The target was a PadR-like family transcriptional regulator from Methanobrevibacter.

Target sequence: MDINESLKNEYSKFFRENKVLQHSVNGFSRFLILWTIKHNGKIHGYAIMKEIDEFFGILIDDGSLNKISPSKIYPILNKMEETGLITSNSEIQDNKELKFYEITDKGNFLLEYIRENYLKIKNTSKGSLFFEEFLD

Starting minibinder sequence: SLEKAFEFLEGFPKELASNNPAAKEFVDNADDSDDDDAVFDFFLSNLDNDDGVKIFLYYNFEFLAFLRERRR

The predicted pose of the binder on its target:
Amino acid sequence: MDINESLKNEYSKFFRENKVLQHSVNGFSRFLILWTIKHNGKIHGYAIMKEIDEFFGILIDDGSLNKISPSKIYPILNKMEETGLITSNSEIQDNKELKFYEITDKGNFLLEYIRENYLKIKNTSKGSLFFEEFLD
Amino acid sequence: SLEKAFEFLEGFPKELASNNPAAKEFVDNADDSDDDDAVFDFFLSNLDNDDGVKIFLYYNFEFLAFLRERRR
């Protein structure tokens, strides 16, 4: 059927765009996690998940995004610690060992570096046009 | 328009990659990668130059374009 093959071709293009979208979401989520740790100062992993869910609340409620799961966030946090962006420490609360996370000087510098380059792009002709069309 | 935003986003990594072999290799292979950390790892591996952060922000902007497309 010509219609079915046309839809299959659109799905194939859609899969390529989804792969790029997957990388986009993954990159943004890592930035957002680091930002969340900075703004909370000292925070446990379950609270980070809660903050991310709240940040995206409307989008999660309408089905645009999925909640972040423990199986996704904890490997991210471990890798951020391995690269020096955050540190972790353990505390015993109610007979349970709980990890909390804090941003390092390197993590703070990375967030500021991202912000500076965001502003550089926003101030270009193409950047300004993009932001005007997507902000209002 | 949204089409202009997608055209801007599609061209941006190729422009950055034209003078940086590592950036070119990353952009050429990104569509085939299942590595969730690929964008962030490239960024962290390229902190000594501006190409890492620019590619990182480009992928962040792809997310914003996706969110706009889902609006009614």

All structures and effects described here were predicted by computation, and none was measured experimentally.

## Candidate 1

Binder loop residue Asp36, which hydrogen-bonded to target Asn26, was mutated to Leu. Predicted binding was sharply reduced, and the starting design remained the parent sequence. The complex could not be modelled reliably, but leucine presumably suffered from its inability to make that bond.

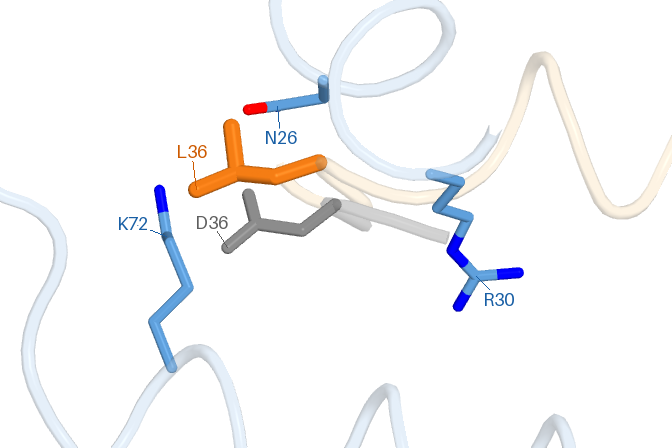
Asp36 to Leu is shown with the old side chain in gray, the new one in orange, and target Asn26, Arg30 and Lys72 in blue. In every panel, a dashed line is a polar contact in that particular model; the text counts only contacts that most of the models share.

## Candidate 2

In binder helix 4, Asn60 lay against target Phe28 and was changed to Val. The predicted effect was positive, and the mutation was kept. Valine retained the contact, and its nonpolar side chain probably suited the aromatic ring better than an amide did.

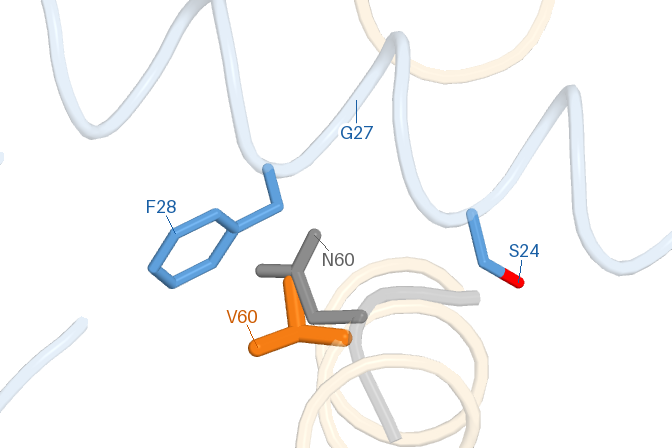
Asn60 to Val is shown with target Ser24, Gly27 and Phe28.

## Candidate 3

Binder mutations Asp31 to Glu (helix 2) and Phe40 to Trp (helix 3) were combined. Asp31 had grazed target Lys19 and Val20, while Phe40 contacted target Arg30 and Leu85. Predicted binding was essentially unchanged, and neither was adopted here. The larger indole also reached target Phe31 and Leu110, without net benefit to the pair.

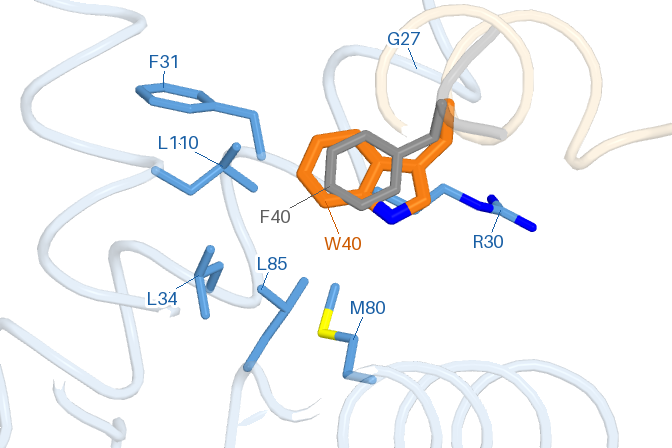
Phe40 to Trp is shown with target Arg30, Phe31, Leu85 and Leu110.

## Candidate 4

Phe40 to Trp was next paired with Phe66 to Tyr in binder helix 4, where Phe66 touched target Phe15, Leu21 and Leu59. The pair was predicted to strengthen binding and entered the parent sequence. Trp40 made its broader contacts again, while Tyr66 added packing against target Tyr11 and Phe14 and a hydrogen bond to the Tyr11 backbone. Candidate 3 suggested that the new hydroxyl mattered more, although Tyr66 was never tested alone.

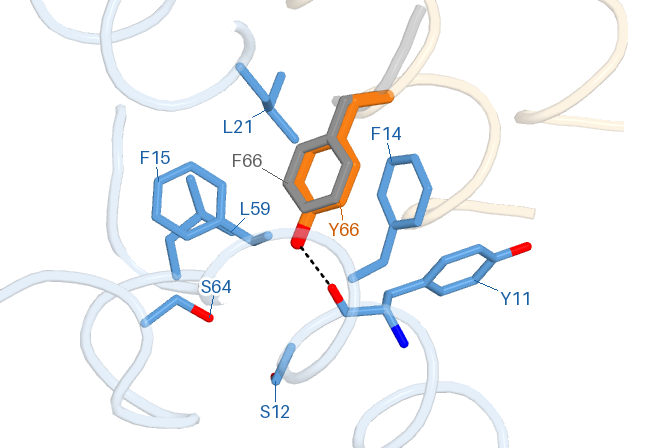
Phe66 to Tyr is shown with target Tyr11, Phe14, Phe15, Leu21 and Leu59.

## Candidate 5

Lys4 in binder helix 1, which rested on target Phe134, was mutated to Glu. The predicted effect was negative, so lysine stayed. Glutamate made no stable target contact, perhaps because its shorter, anionic side chain suited the ring poorly.

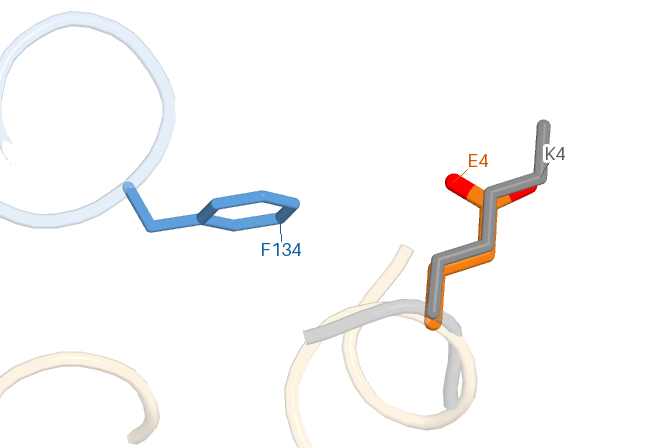
Lys4 to Glu is shown beside target Phe134.

## Candidate 6

The binder received Phe8 to Tyr, Asp31 to Glu and Val39 to Leu. Phe8 (helix 1) had contacted target Lys126 and Phe130, Asp31 had skimmed target Lys19 and Val20, and Val39 (helix 3) had met target His23 and Gly27. Predicted binding was improved, and all three were carried forward. Tyr8 kept only the Phe130 contact, and Glu31 and Leu39 made marginal ones, leaving the gain unexplained.

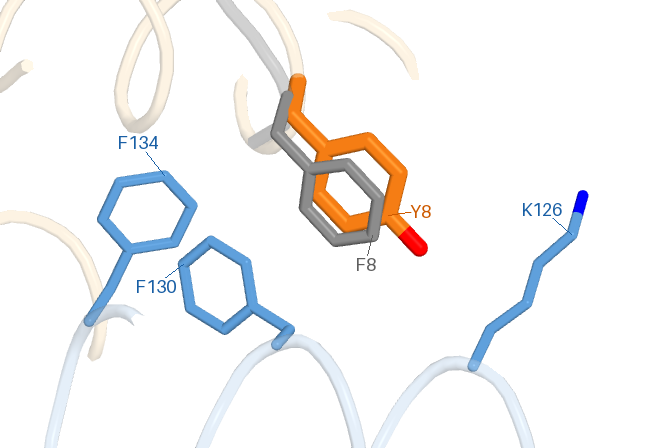
Phe8 to Tyr is shown with target Lys126, Phe130 and Phe134.

## Candidate 7

Ala38 in binder helix 3, just within reach of target His23, was changed to Leu. This was predicted to boost binding and was retained. The longer side chain settled against His23, probably burying more of its ring, and neighbouring binder Leu39 now engaged target Gly27.

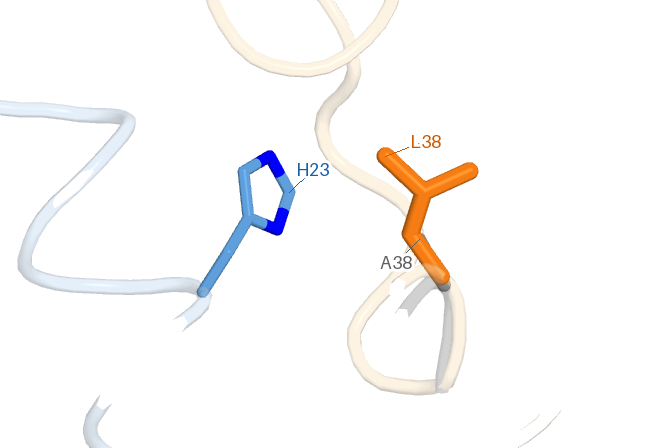
Ala38 to Leu is shown beside target His23.

## Candidate 8

Binder Tyr8, which leaned on target Phe130, was mutated to Arg. Predicted binding was greatly reduced, and the candidate was discarded. Arginine contacted target Phe134 instead, suggesting that Phe130 was better served by an aromatic partner such as Phe or Tyr.

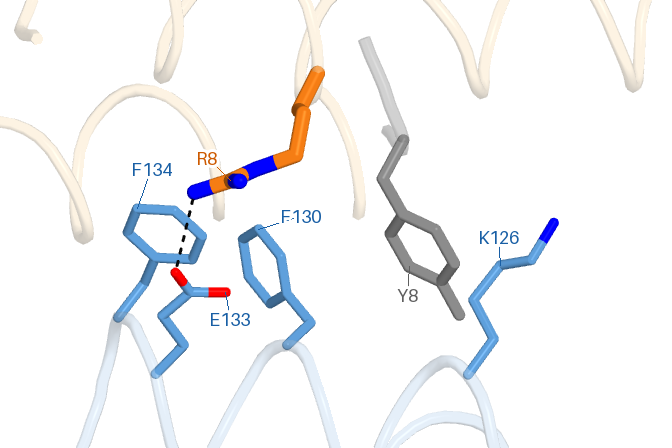
Tyr8 to Arg is shown with target Lys126, Phe130, Glu133 and Phe134.

## Candidate 9

Gly52 in binder helix 4, which had no persistent target contact, was changed to Ala. The mutation was predicted to weaken binding and was dropped. Alanine also stayed clear of the target, but the backbone hydrogen bond from binder Asn49 to target Tyr113 disappeared. The added methyl may have disturbed the preceding loop.

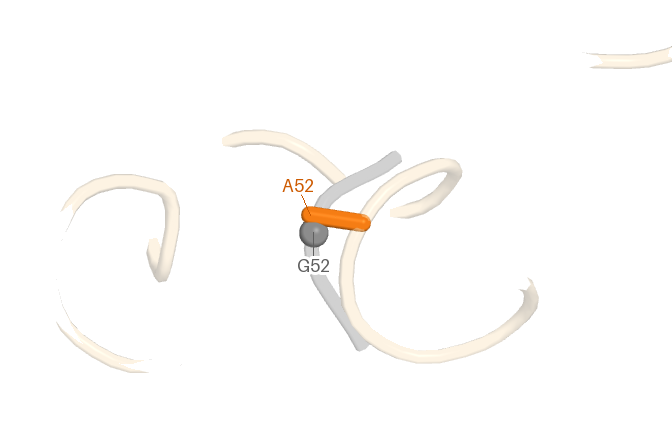
Gly52 to Ala is shown, with no target residue near enough to draw.

## Candidate 10

This candidate carried binder mutations Phe43 to Leu (helix 3), Asp50 to Glu and Leu57 to Ile (both helix 4). Phe43 had contacted target Leu110, Tyr113 and Ile114, and Leu57 target Asn117, Tyr118 and Ile121. Asp50 had hydrogen-bonded to target Tyr113 and formed a salt bridge with target Lys120.

The predicted effect was strongly negative, and the parent sequence stood. Ile57 preserved its contacts, but Leu43 only brushed the target, and Glu50 kept just the salt bridge. Poorer engagement of Tyr113 was a plausible cause, though no single mutation could be blamed.

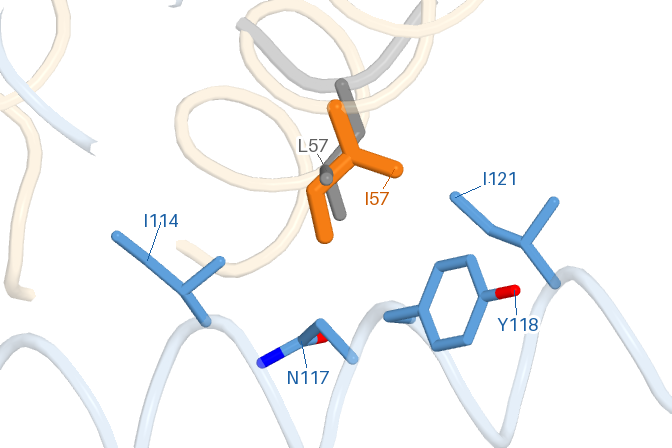
Leu57 to Ile is shown with target Ile114, Asn117, Tyr118 and Ile121.

## Candidate 11

Asn20 to Ser, at a binder loop position without stable target contacts, accompanied Arg68 to Lys in helix 4. Arg68 had lain along target Phe134, Leu135 and Asp136, hydrogen-bonding to the backbone of target Glu133 and Asp136. The pair was predicted to diminish binding and was rejected. Lys68 bonded to the Leu135 and Asp136 backbone but lost Glu133 and Phe134. Its amine may have spanned this segment less well than a guanidinium group, although Ser20 could have acted indirectly.

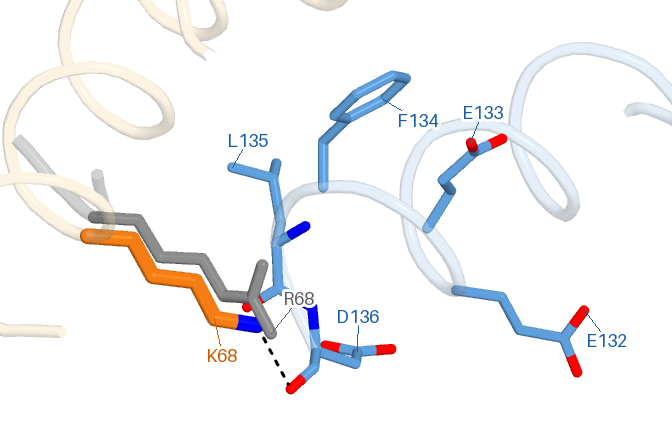
Arg68 to Lys is shown with target residues Glu132 through Asp136.

## Candidate 12

Binder mutations Asp36 to Asn, Val53 to Ile and Arg68 to Gln were made together. Asp36 had bonded to target Asn26, Val53 (helix 4) had touched target Tyr113, Ile114 and Asn117, and Arg68 had held the target's C-terminal backbone. Predicted binding was markedly reduced, and none was kept. Asn36 and Ile53 retained their partners, whereas Gln68 touched only target Leu135. Losing the arginine's hydrogen bonds may have contributed, as may removing the charge at position 36.

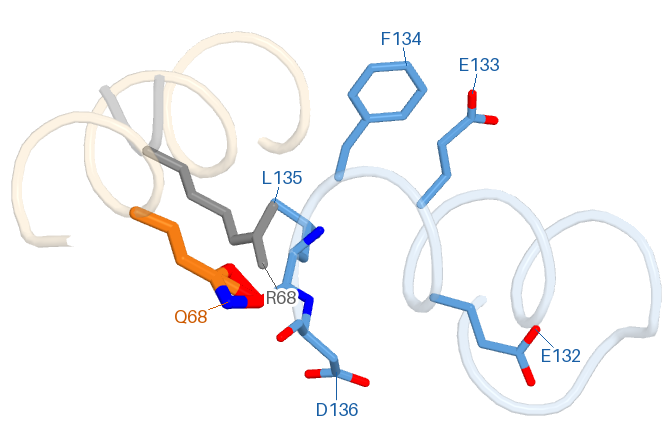
Arg68 to Gln is shown with target residues Glu132 through Asp136.

## Candidate 13

Ala5 in binder helix 1, seated against target Phe130 and Phe134, was mutated to Gly. A large negative effect was predicted, and alanine was retained. Glycine scarcely reached either ring, so removing the methyl probably cost both packing and helix stability.

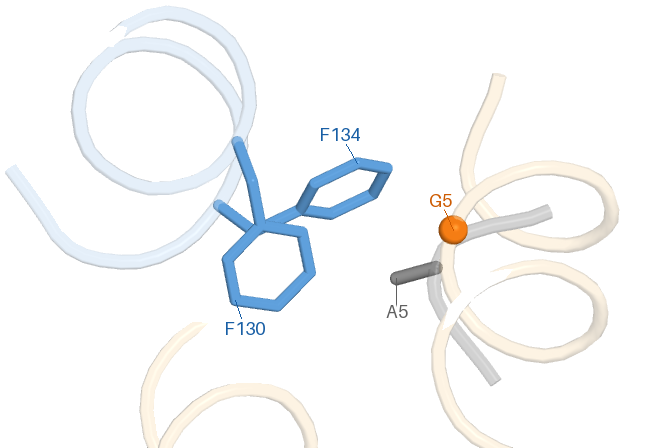
Ala5 to Gly is shown with target Phe130 and Phe134.

## Candidate 14

Phe6 to Ser altered a binder helix 1 residue that contacted target Phe14 and Leu21. Predicted binding was reduced, leaving the parent sequence in place. Serine only grazed target Phe14 and Asn18, and was likely too small and polar for this hydrophobic patch.

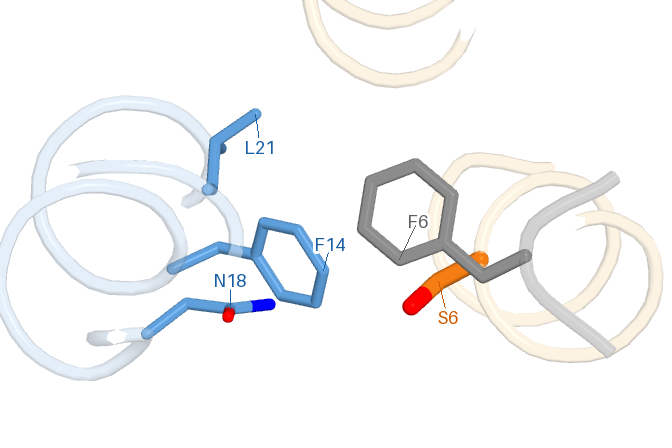
Phe6 to Ser is shown with target Phe14, Asn18 and Leu21.

## Candidate 15

Binder Tyr8 to Phe was combined with Tyr59 to His and Ala65 to Pro, both in helix 4. Tyr8 had contacted target Phe130, Tyr59 had touched target Val20 and bonded through its backbone to target Ser24, and Ala65 had brushed target Phe134 and Leu135.

The combination was predicted to weaken binding severely and was discarded. Phe8 still met Phe130, while His59 bonded to Ser24 but lost Val20. Proline may have distorted the helix, although its effect was not isolated.

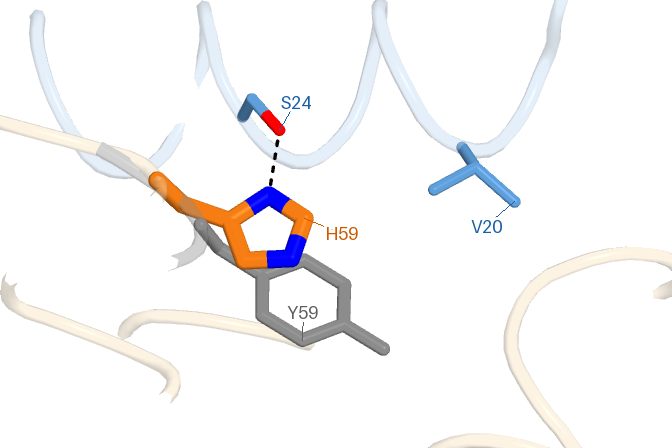
Tyr59 to His is shown with target Val20 and Ser24.

## Candidate 16

The binder received Phe6 to Tyr and Arg70 to Met. Phe6 had contacted target Phe14 and Leu21, while Arg70 (helix 4) touched target Tyr11 and Leu59 and formed a salt bridge with target Asp62. The predicted effect was negative, and neither was adopted. Tyr6 merely skimmed target Val20, and Met70 kept only Tyr11. Either a hydroxyl in a nonpolar patch or the missing salt bridge could have been responsible.

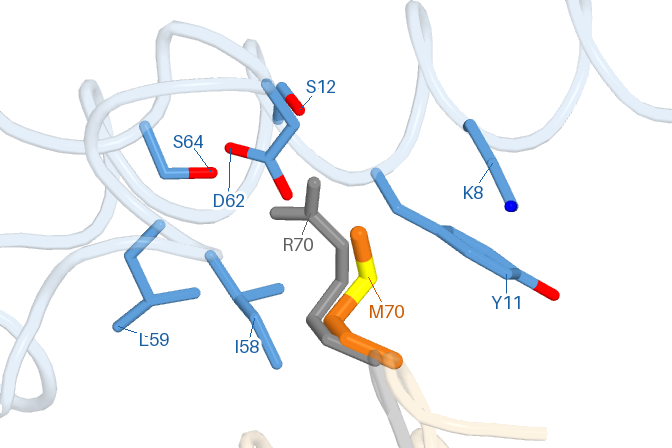
Arg70 to Met is shown with target Tyr11, Leu59 and Asp62.

## Final design

Candidate 7 was the best overall, with predicted binding greatly improved over the start. It carried Phe8 to Tyr, Asp31 to Glu, Ala38 to Leu, Val39 to Leu, Phe40 to Trp, Asn60 to Val and Phe66 to Tyr, and its interface was modelled confidently.

Final sequence: SLEKAFEYLEGFPKELASNNPAAKEFVDNAEDSDDDDLLWDFFLSNLDNDDGVKIFLYYVFEFLAYLRERRR

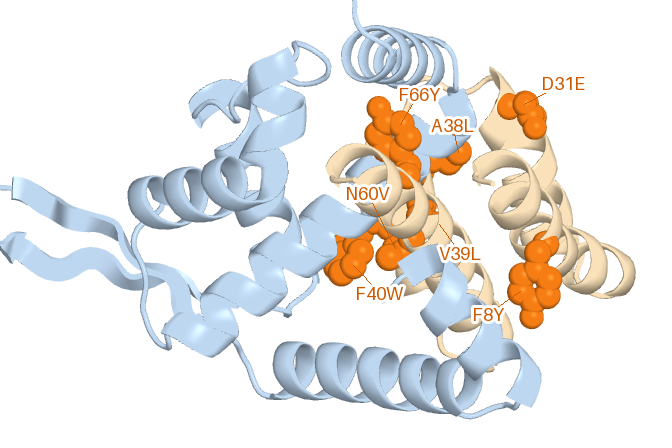
The final complex is shown with the target in pale blue, the binder in pale orange and the mutated side chains as orange spheres.

## What the predictions favored

The predictions favored nonpolar binder side chains against the target's rings: Val60 on Phe28, Leu38 on His23, Ala5 on Phe130 and Phe134, and Phe6 on Phe14. An aromatic residue was preferred at binder position 8, and lysine over glutamate at position 4. Support for binder Trp40 and Phe43 near target Leu110, and Tyr66 near target Tyr11, came only from combined mutations.

Among polar contacts, the predictions favored keeping binder Asp36 at target Asn26 and, less certainly, binder Asp50 at target Tyr113, Arg68 along the target's C-terminal backbone and Arg70 at target Asp62. They disfavored shrinking hydrophobic contact residues or making them polar, replacing binder Gly52 with alanine, and possibly placing proline in helix 4.